# Side-chain swaps in a minibinder against Cthe_1377

The target was the UPF0735 ACT domain-containing protein Cthe_1377, from Clostridia.

Target sequence: MRNTSKYYLVDASVLPKVFIKVVEAKRILASGAIKNVNEAVRKVGISRSAYYKYKDHIFPFYETSQGKVITLFFTVEDYAGILSSIINRIADSKANIITINQNIPINGLADVTITIETGQMTRDIKDLLDDISSIEGVKRQEILARE

Starting binder: DTVTFRRRITFELSGGRRAAITIEVVGRRDGRGGEPPLQAQMRNSARNATPAEQAIIRRAFRKAVAIWERAKRRIRRELARRAQ

Predicted complex (target, then binder):
Amino acid sequence: MRNTSKYYLVDASVLPKVFIKVVEAKRILASGAIKNVNEAVRKVGISRSAYYKYKDHIFPFYETSQGKVITLFFTVEDYAGILSSIINRIADSKANIITINQNIPINGLADVTITIETGQMTRDIKDLLDDISSIEGVKRQEILARE
Amino acid sequence: DTVTFRRRITFELSGGRRAAITIEVVGRRDGRGGEPPLQAQMRNSARNATPAEQAIIRRAFRKAVAIWERAKRRIRRELARRAQ
């Protein structure tokens, strides 16, 4: 039977440790404490190849936010309508958008970070992310840790 | 060389509560050629919005996105003009 969900919510205790370490390496690099990928992967105890193989495929989920606030990250093509489509999908889920930050580099792909309040949501965050990832022009997404 | 656009959209929620969406778009020339990079932020002051209030906020965000898109175009034109 074919799996139709792009993302699953999985208890970290049953994941291979390499996935946990990839997430930790991503956090360390994002914090700016270590800027060199080789140093970050060495610190957490994985190979560089494992990091690149998995870094775009596993993300932290913070249920301890108690449905309050989470931050989503997207890499999107920079053309009209994509941001509006993302906003509409979030609003349809009854999440309240707190901030949107967009960096538009020279190469035409934009990094978008959206912080939302989740306390009134009517659907699973995973289903929302799947919906957003189906929008033409959304190339990558991840949940960034948030309280 | 920096060009900044700011705008504030105010709106009223249930029970007379007021909120705003602020928009800031910044363009900087950080090298040569091509379209300059942009940084843009929207910030919503409303918190703990009810589902009914979220409809109001959604309409305000739709307006904000339109302003945001026009601002990006305007800033890129201005930076291009200054580079000549």
């Amino acid at each position: 039977m074919r799996n139709t969900s792009k993302y699953y919510l999985v208890d970290a205790s049953v994941l291979p440790k390499v996935f946990i370490k990839v997430v930790e390496a991503k956090r360390i690099l994002a914090s700016g404490a270590i800027k060199n990928v080789n140093e970050a992967v060495r610190k957490v105890g994985i190979s560089r190849s494992a990091y690149y193989k998995y870094k775009d495929h596993i993300f932290p989920f913070y249920e301890t936010s108690q449905g309050k606030v989470i931050t989503l990250f997207f890499t999107v093509e920079d053309y009209a309508g994509i941001l509006s489509s993302i906003i509409n999908r979030i609003a349809d889920s009854k999440a309240n958008i707190i901030t949107i930050n967009q960096n538009i580099p020279i190469n035409g792909l934009a990094d978008v970070t959206i912080t939302i309040e989740t306390g009134q949501m009517t659907r699973d965050i995973k289903d929302l992310l799947d919906d957003i990832s189906s929008i033409e022009g959304v190339k990558r997404q991840e949940i960034l840790a948030r309280e | 060389d920096t060009v900044t656009f700011r705008r504030r959209i105010t709106f009223e929620l249930s029970g007379g509560r007021r909120a705003a969406i602020t928009i800031e778009v910044v363009g900087r020339r950080d090298g040569r050629g091509g379209e300059p990079p942009l940084q843009a932020q929207m910030r919503n002051s409303a918190r703990n919005a009810t589902p009914a209030e979220q409809a109001i906020i959604r309409r305000a965000f739709r307006k904000a996105v339109a302003i945001w898109e026009r601002a990006k175009r305007r800033i890129r034109r201005e930076l291009a003009r200054r580079a000549q």

All structures and binding outcomes described here were predicted by computation, and none was measured.

## The binder strand near target N103 and I104

The first swap, Q39→H, replaced a residue on the binder's third strand that only grazed target Q102 and N103. The mutant was predicted to bind about as well as the starting design, which remained the current lead. H39 formed a hydrogen bond to N103, but this apparently added little.

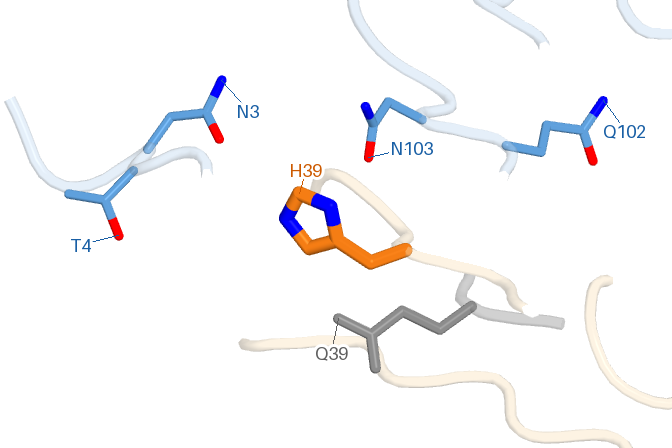
Q39→H near target Q102 and N103, with the old side chain in gray, the new one in orange and target residues in blue. Throughout, dashed lines are the polar contacts of just the one model drawn; the text follows the consensus of the predictions, so the two can differ.

L38→G removed a side chain that packed against target I104, with which L38 also shared a backbone hydrogen bond. The variant showed essentially unchanged predicted binding and was not kept. Glycine preserved the backbone bond, and binder P37 settled against target I104 and I106, perhaps standing in for the leucine.

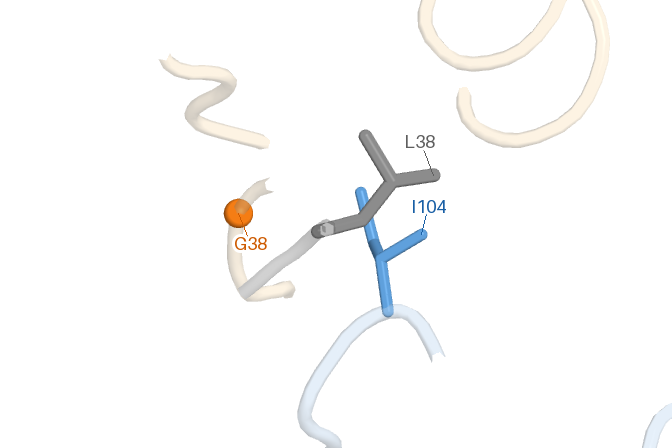
L38→G beside target I104.

## The surfaces around target L83, I100 and K94

W68→M altered the binder's helix, where tryptophan lay against target L83, I100 and Q102 and hydrogen-bonded to Q102. The swap improved predicted binding, and the variant became the current lead. M68 only brushed L83 and Q102, so the contacts did not explain the gain. A smaller, more flexible side chain may have let the helix sit more comfortably.

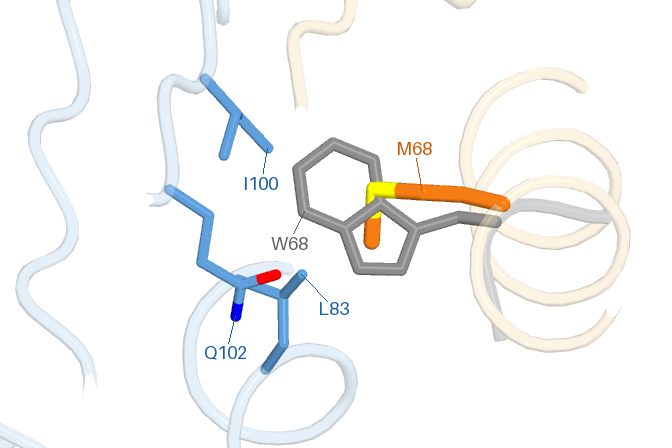
W68→M near target L83, I100 and Q102.

Q39→S was paired with M42→Q, at a strand residue that packed on target I100 and bonded to its backbone. This mutant was expected to bind far less avidly than the current lead. S39 stayed marginal, and Q42 kept the backbone bond but not the packing. Binder K72 lost a hydrogen bond to target Q102, while binder V65 gained contact with target L83. The loss could not be assigned to either swap alone.

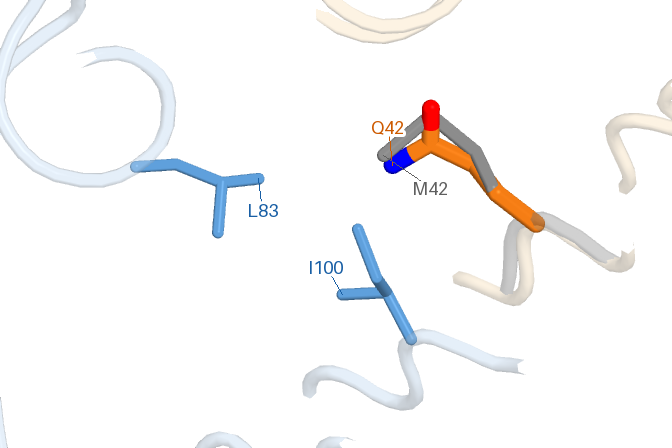
M42→Q near target L83 and I100.

M42→F came with Q54→R, in the helix, where glutamine rested on target K94 and hydrogen-bonded to its backbone. The variant showed much poorer predicted binding. F42 retained the methionine's contacts, whereas R54 traded the bond to K94 for one to target Q120. Losing that bond and placing a positive charge beside a lysine may both have been costly.

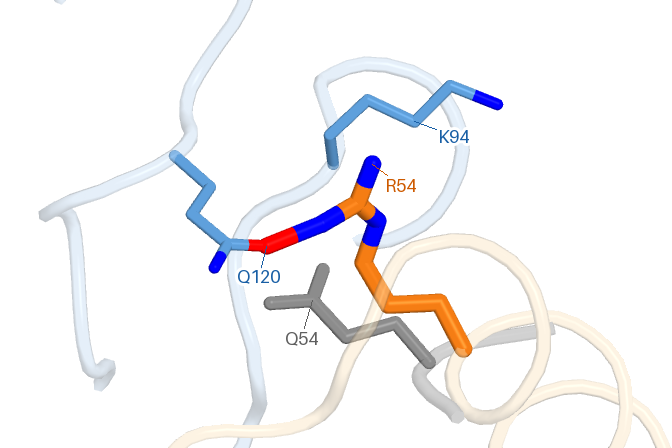
Q54→R near target K94 and Q120, with the old binder laid onto the new pose.

## The binder helix and its neighbouring strand

P51→V and R62→Q changed helix residues that had only slight contact with target Q120 and N88, respectively. Together they improved binding in the prediction, and both entered the current lead. V51 packed on target K94. Q62 lay against target S84 and hydrogen-bonded to its backbone, its side chain and N88. Binder A49 also gained contact with target N96, and binder R58 with N88. An amide can both donate and accept hydrogen bonds, which plausibly suited this polar stretch of target helix, although either swap could have contributed.

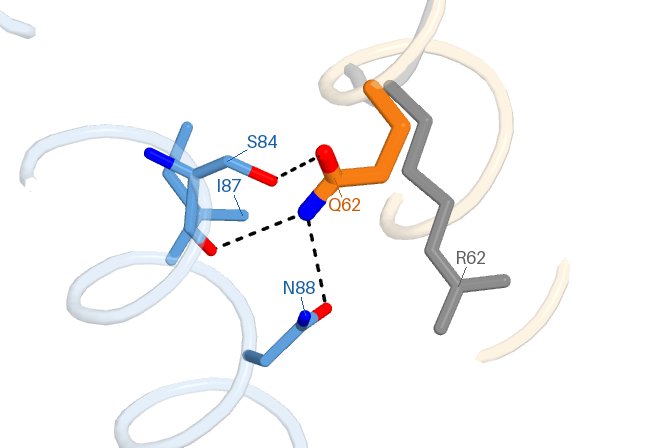
R62→Q near target S84, I87 and N88.

A40→L enlarged a strand residue that bonded to the backbone of target Q102, and Q62→R reversed the swap facing target S84 and N88. The mutant was predicted to bind less avidly than the current lead. L40 added packing on target L83 and Q102, but R62 lost the glutamine's hydrogen bonds, and the backbone bond between binder L38 and target I104 disappeared. The new packing seemingly did not make up for these losses.

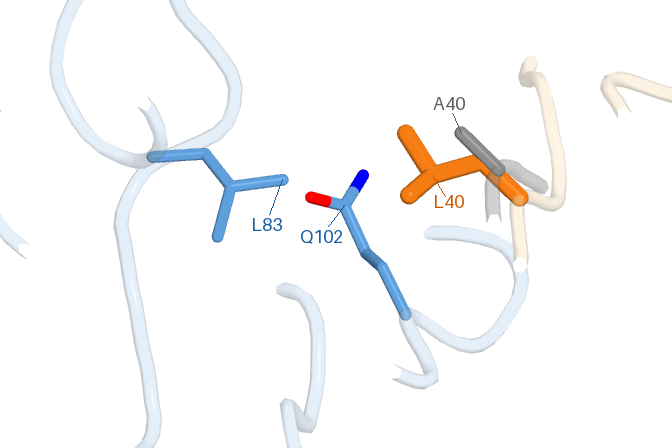
A40→L near target L83 and Q102, with the old binder laid onto the new pose.

R43→S and V65→D replaced a strand residue lying on target T99 and a helix residue lying on target L83. The variant showed about the same predicted binding and was set aside. Both new side chains made only glancing contact, while binder P37 gained packing on target P105 and I106. Neither original contact appeared essential, and D65 may have been tolerated because it was not pressed into the hydrophobic surface.

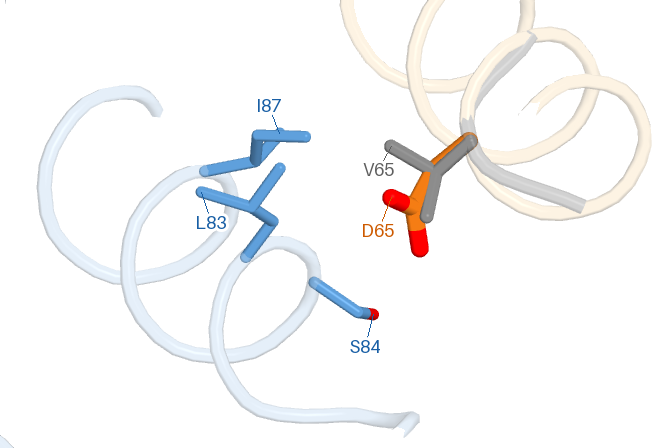
V65→D near target L83, S84 and I87.

A40→V and Q62→K revisited the positions facing target Q102 and target S84 and N88. When introduced into the current lead, they impaired predicted binding. V40 reached target L83 and K62 formed a salt bridge with target D92, but the bonds to S84 and N88 were lost, as was the backbone bond of binder L38. The salt bridge was probably a poor substitute for the glutamine's network.

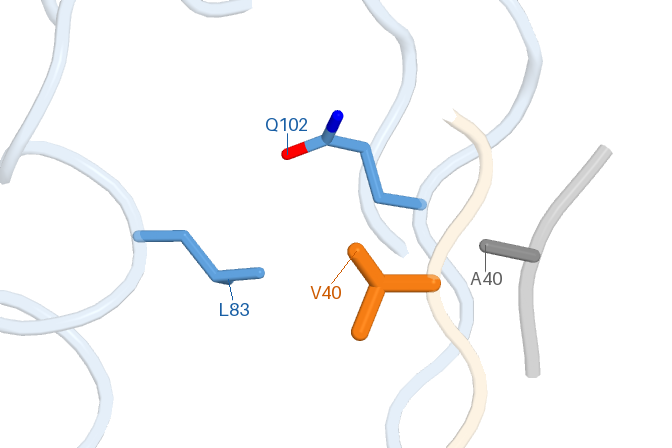
A40→V near target L83 and Q102.

F61→T and V65→I changed helix residues that covered target I87, I97 and I100, and target L83, respectively. This mutant was expected to bind less avidly than the current lead. T61 packed only on I97, while I65 shifted onto I87 and I100, and binder N44 lost its hydrogen bond to target N96. A small polar residue and an extra carbon nearby probably could not replace an aromatic ring on this hydrophobic patch.

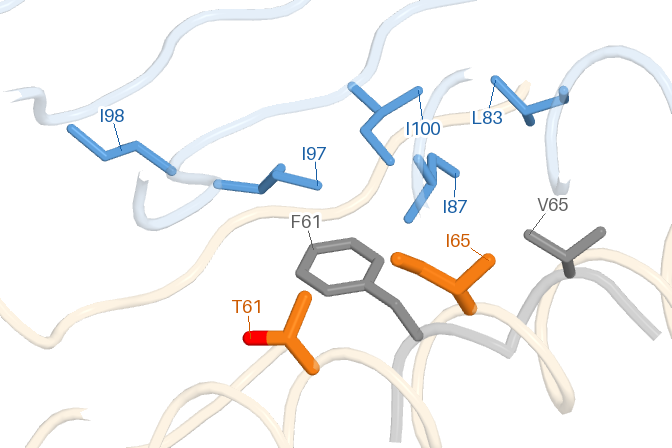
F61→T and V65→I near target L83, I87, I97, I98 and I100.

N44→Q lengthened a strand residue that hydrogen-bonded to target N96 and the backbones of I97 and I98; Q62→R again replaced the partner of target S84 and N88. The variant showed poorer predicted binding. Q44 kept the asparagine's contacts, although binder A46 and R47 lost theirs with N96 and I98. R62 bonded to N88 and paired with target D92 but left S84. Every variant that gave up Q62 had fared worse, suggesting that its hold on S84 mattered, though it was never changed alone.

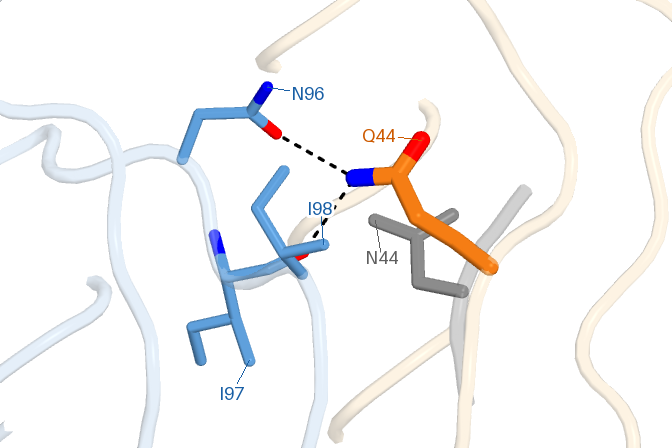
N44→Q near target N96, I97 and I98.

## Around target N96

Q54→Y replaced the helix residue that bonded to the backbone of target K94 and packed on K94 and N96. It came with E69→D, at a helix residue that touched target A80 and lay near the like-charged D78. The pair impaired predicted binding. Y54 spread over target K94, A95, N96 and Q120 without the hydrogen bond, and D69 made no lasting contact. Binder A46 and A49 lost their contacts with N96, so the ring may have crowded their loop.

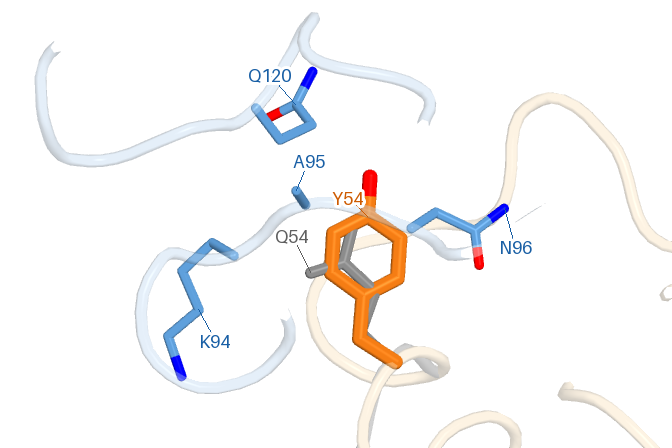
Q54→Y near target K94, A95, N96 and Q120.

R43→F and A49→Q changed a strand residue resting on target T99 and a loop residue resting on target N96. The mutant was predicted to bind far less avidly than the current lead. F43 packed on target Y62 and T99, and Q49 added hydrogen bonds to N96 and, through the backbone, to target Q120. These contacts offered no explanation for the large drop.

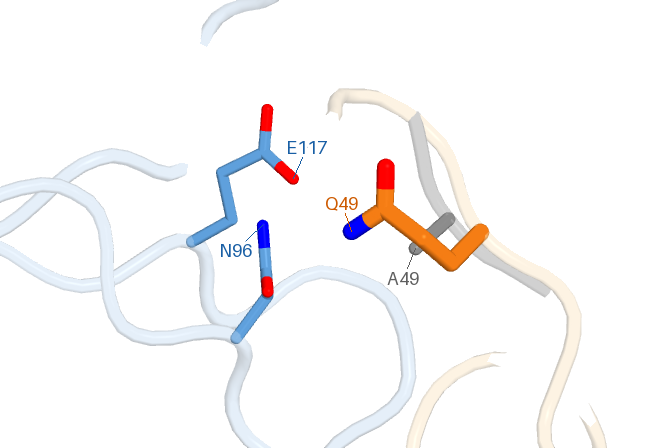
A49→Q near target N96 and E117, with the old binder laid onto the new pose.

## The binder strands and the loop between them

Q39→S was tested alone, at a point when Q39 hydrogen-bonded to target N103. The variant showed essentially unchanged predicted binding and was not adopted. S39 lost that bond, which, like the one made by histidine, seemed to count for little.

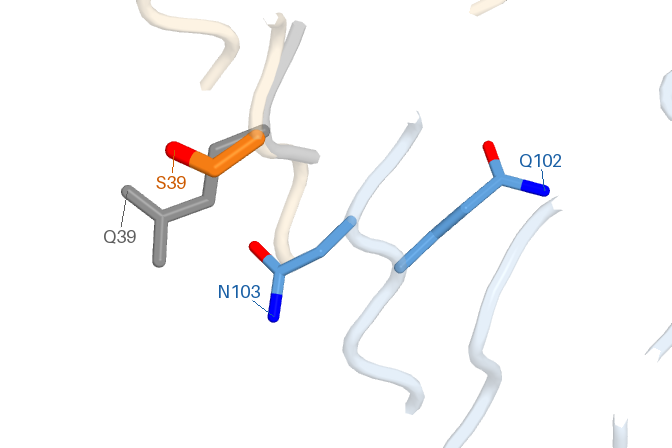
Q39→S near target Q102 and N103.

A40→D placed an acid at the strand position bonded to the backbone of target Q102. The swap severely impaired predicted binding, and no reliable bound arrangement emerged. Leucine and valine here had reached target L83, so aspartate would probably have buried a charge in hydrophobic surroundings. It is also a poor strand former.

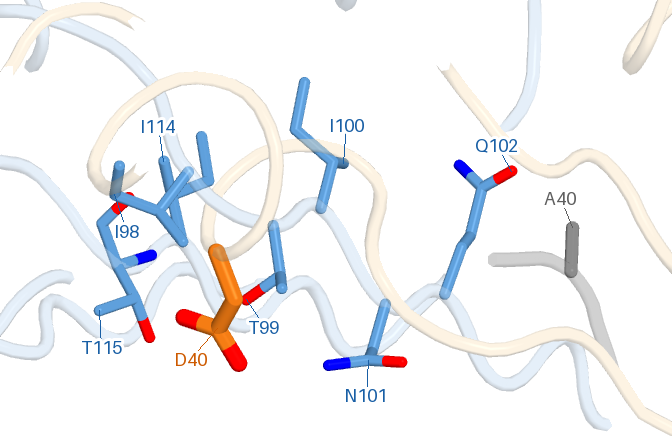
A40→D near target I100, N101 and Q102, with the variant laid onto the earlier design's pose.

A40→L and M42→F enlarged the strand residues paired with target Q102 and I100. The mutant was expected to bind much as the current lead did and was not kept. Both residues held their backbone bonds and packed on their partners, but binder L38, Q41 and R43 lost contacts, possibly offsetting any benefit. This tolerance cast suspicion on Q62→R and Q54→R in the earlier pairings, without isolating either.

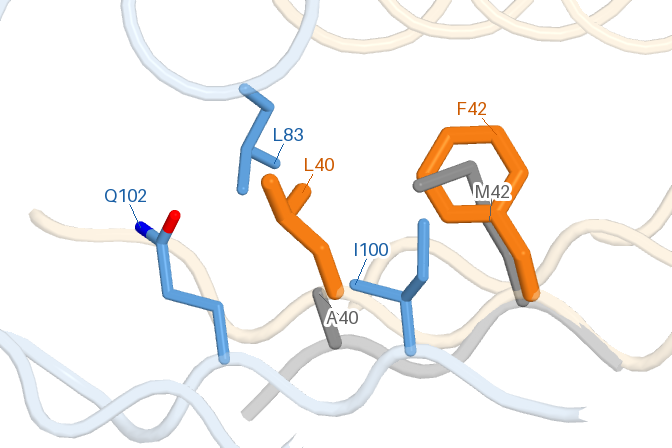
M42→F and A40→L near target L83, I100 and Q102.

A20→S altered a residue on the binder's second strand that had no lasting target contact. The variant showed about the same predicted binding and was set aside. S20 likewise stayed clear of the target, the likely reason it mattered so little.

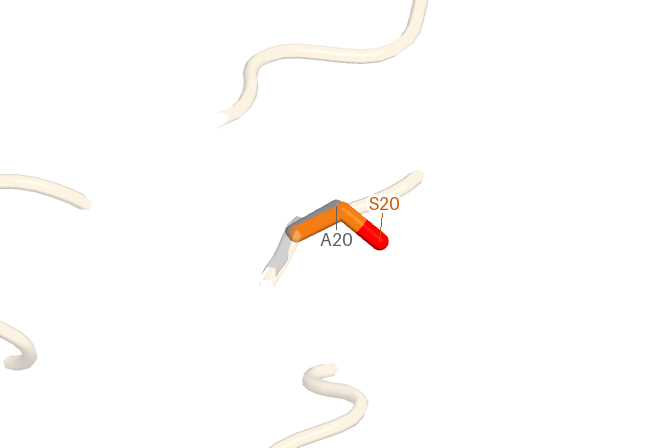
A20→S, with no target residue close enough to be drawn.

Q41→T shortened a strand residue that packed on and hydrogen-bonded to target N101. It had no clear effect on predicted binding, and the current lead stood. T41 kept the hydrogen bond without the packing, and binder R43 lost contact with target T99. A short polar side chain appeared sufficient.

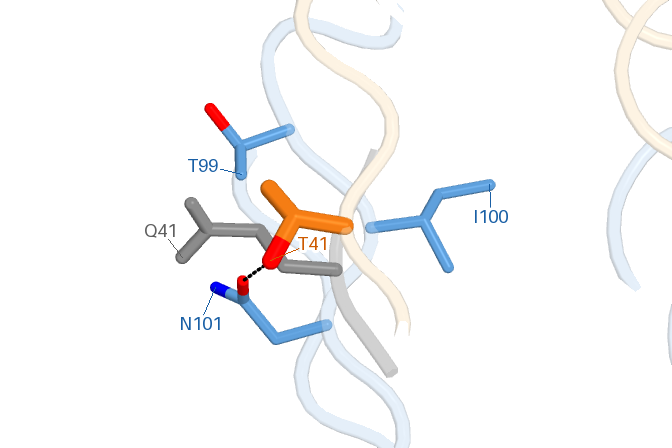
Q41→T near target T99, I100 and N101.

P36→Q changed a loop residue with no lasting target contact, while M42→Q again replaced the methionine packed on target I100. The mutant was predicted to bind more avidly and became the current lead. Q36 stayed off the target, Q42 kept only its backbone bond, and binder K72 again lost its bond to target Q102. However, binder E35 and P37 now packed on target I106 and P105, and binder R76 bonded to the backbone of target I104. Removing the proline may have freed the loop to settle there. M42→Q had also appeared in a much poorer variant, so its effect probably depended on context.

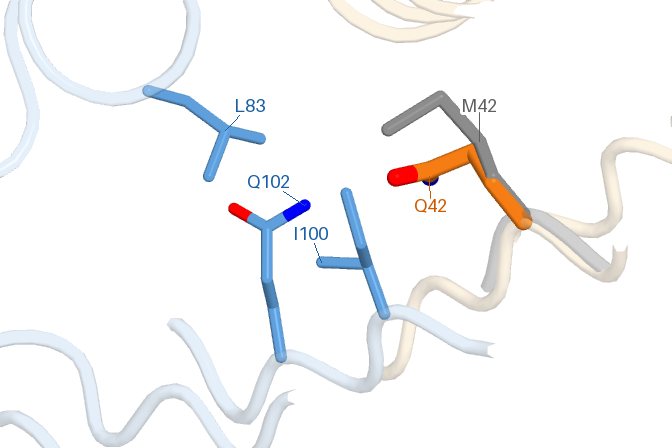
M42→Q near target L83, I100 and Q102.

## The resulting interface and what the target favors

The best design carried P36→Q, M42→Q, P51→V, R62→Q and W68→M. It had a confidently modelled interface and was predicted to bind far better than the starting binder.

Final binder: DTVTFRRRITFELSGGRRAAITIEVVGRRDGRGGEQPLQAQQRNSARNATVAEQAIIRRAFQKAVAIMERAKRRIRRELARRAQ

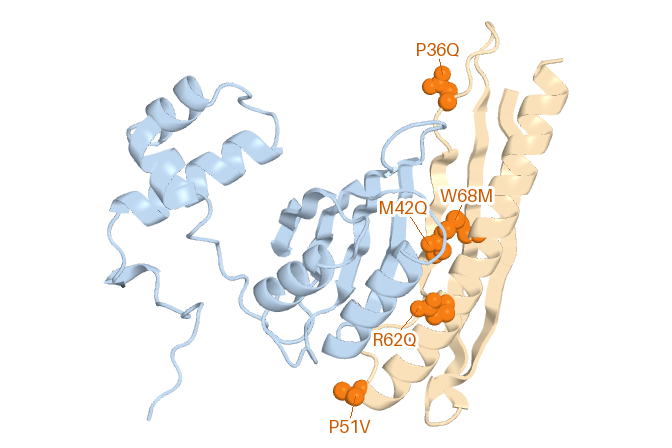
The whole final complex, with the target in pale blue, the binder in pale orange and side chains that differ from the start as orange spheres.

The predictions favored a binder strand paired through backbone hydrogen bonds at positions 38, 40, 42 and 44 with target I104, Q102, I100 and I98. Position 40 suited alanine and could accept leucine, but aspartate was strongly disfavored. Amides at 44 bonded to target N96, and a short polar residue sufficed at 41. Side chains at 38 and 39 mattered little, while no single chemistry stood out at 42.

On the binder helix, the predictions favored a large hydrophobic residue at 61 over target I87, I97 and I100, and methionine rather than tryptophan at 68. They also favored glutamine at 62 for target S84 and N88, and at 54 for the backbone of target K94, with valine at 51 packed alongside. Binder K72 and R76 formed salt bridges with target D78 but were never varied.

Changes to avoid, inferred largely from paired swaps, were long basic residues at 62, arginine or tyrosine at 54, threonine at 61, and phenylalanine at 43 combined with glutamine at 49. Added contacts alone were an unreliable guide to better predicted binding.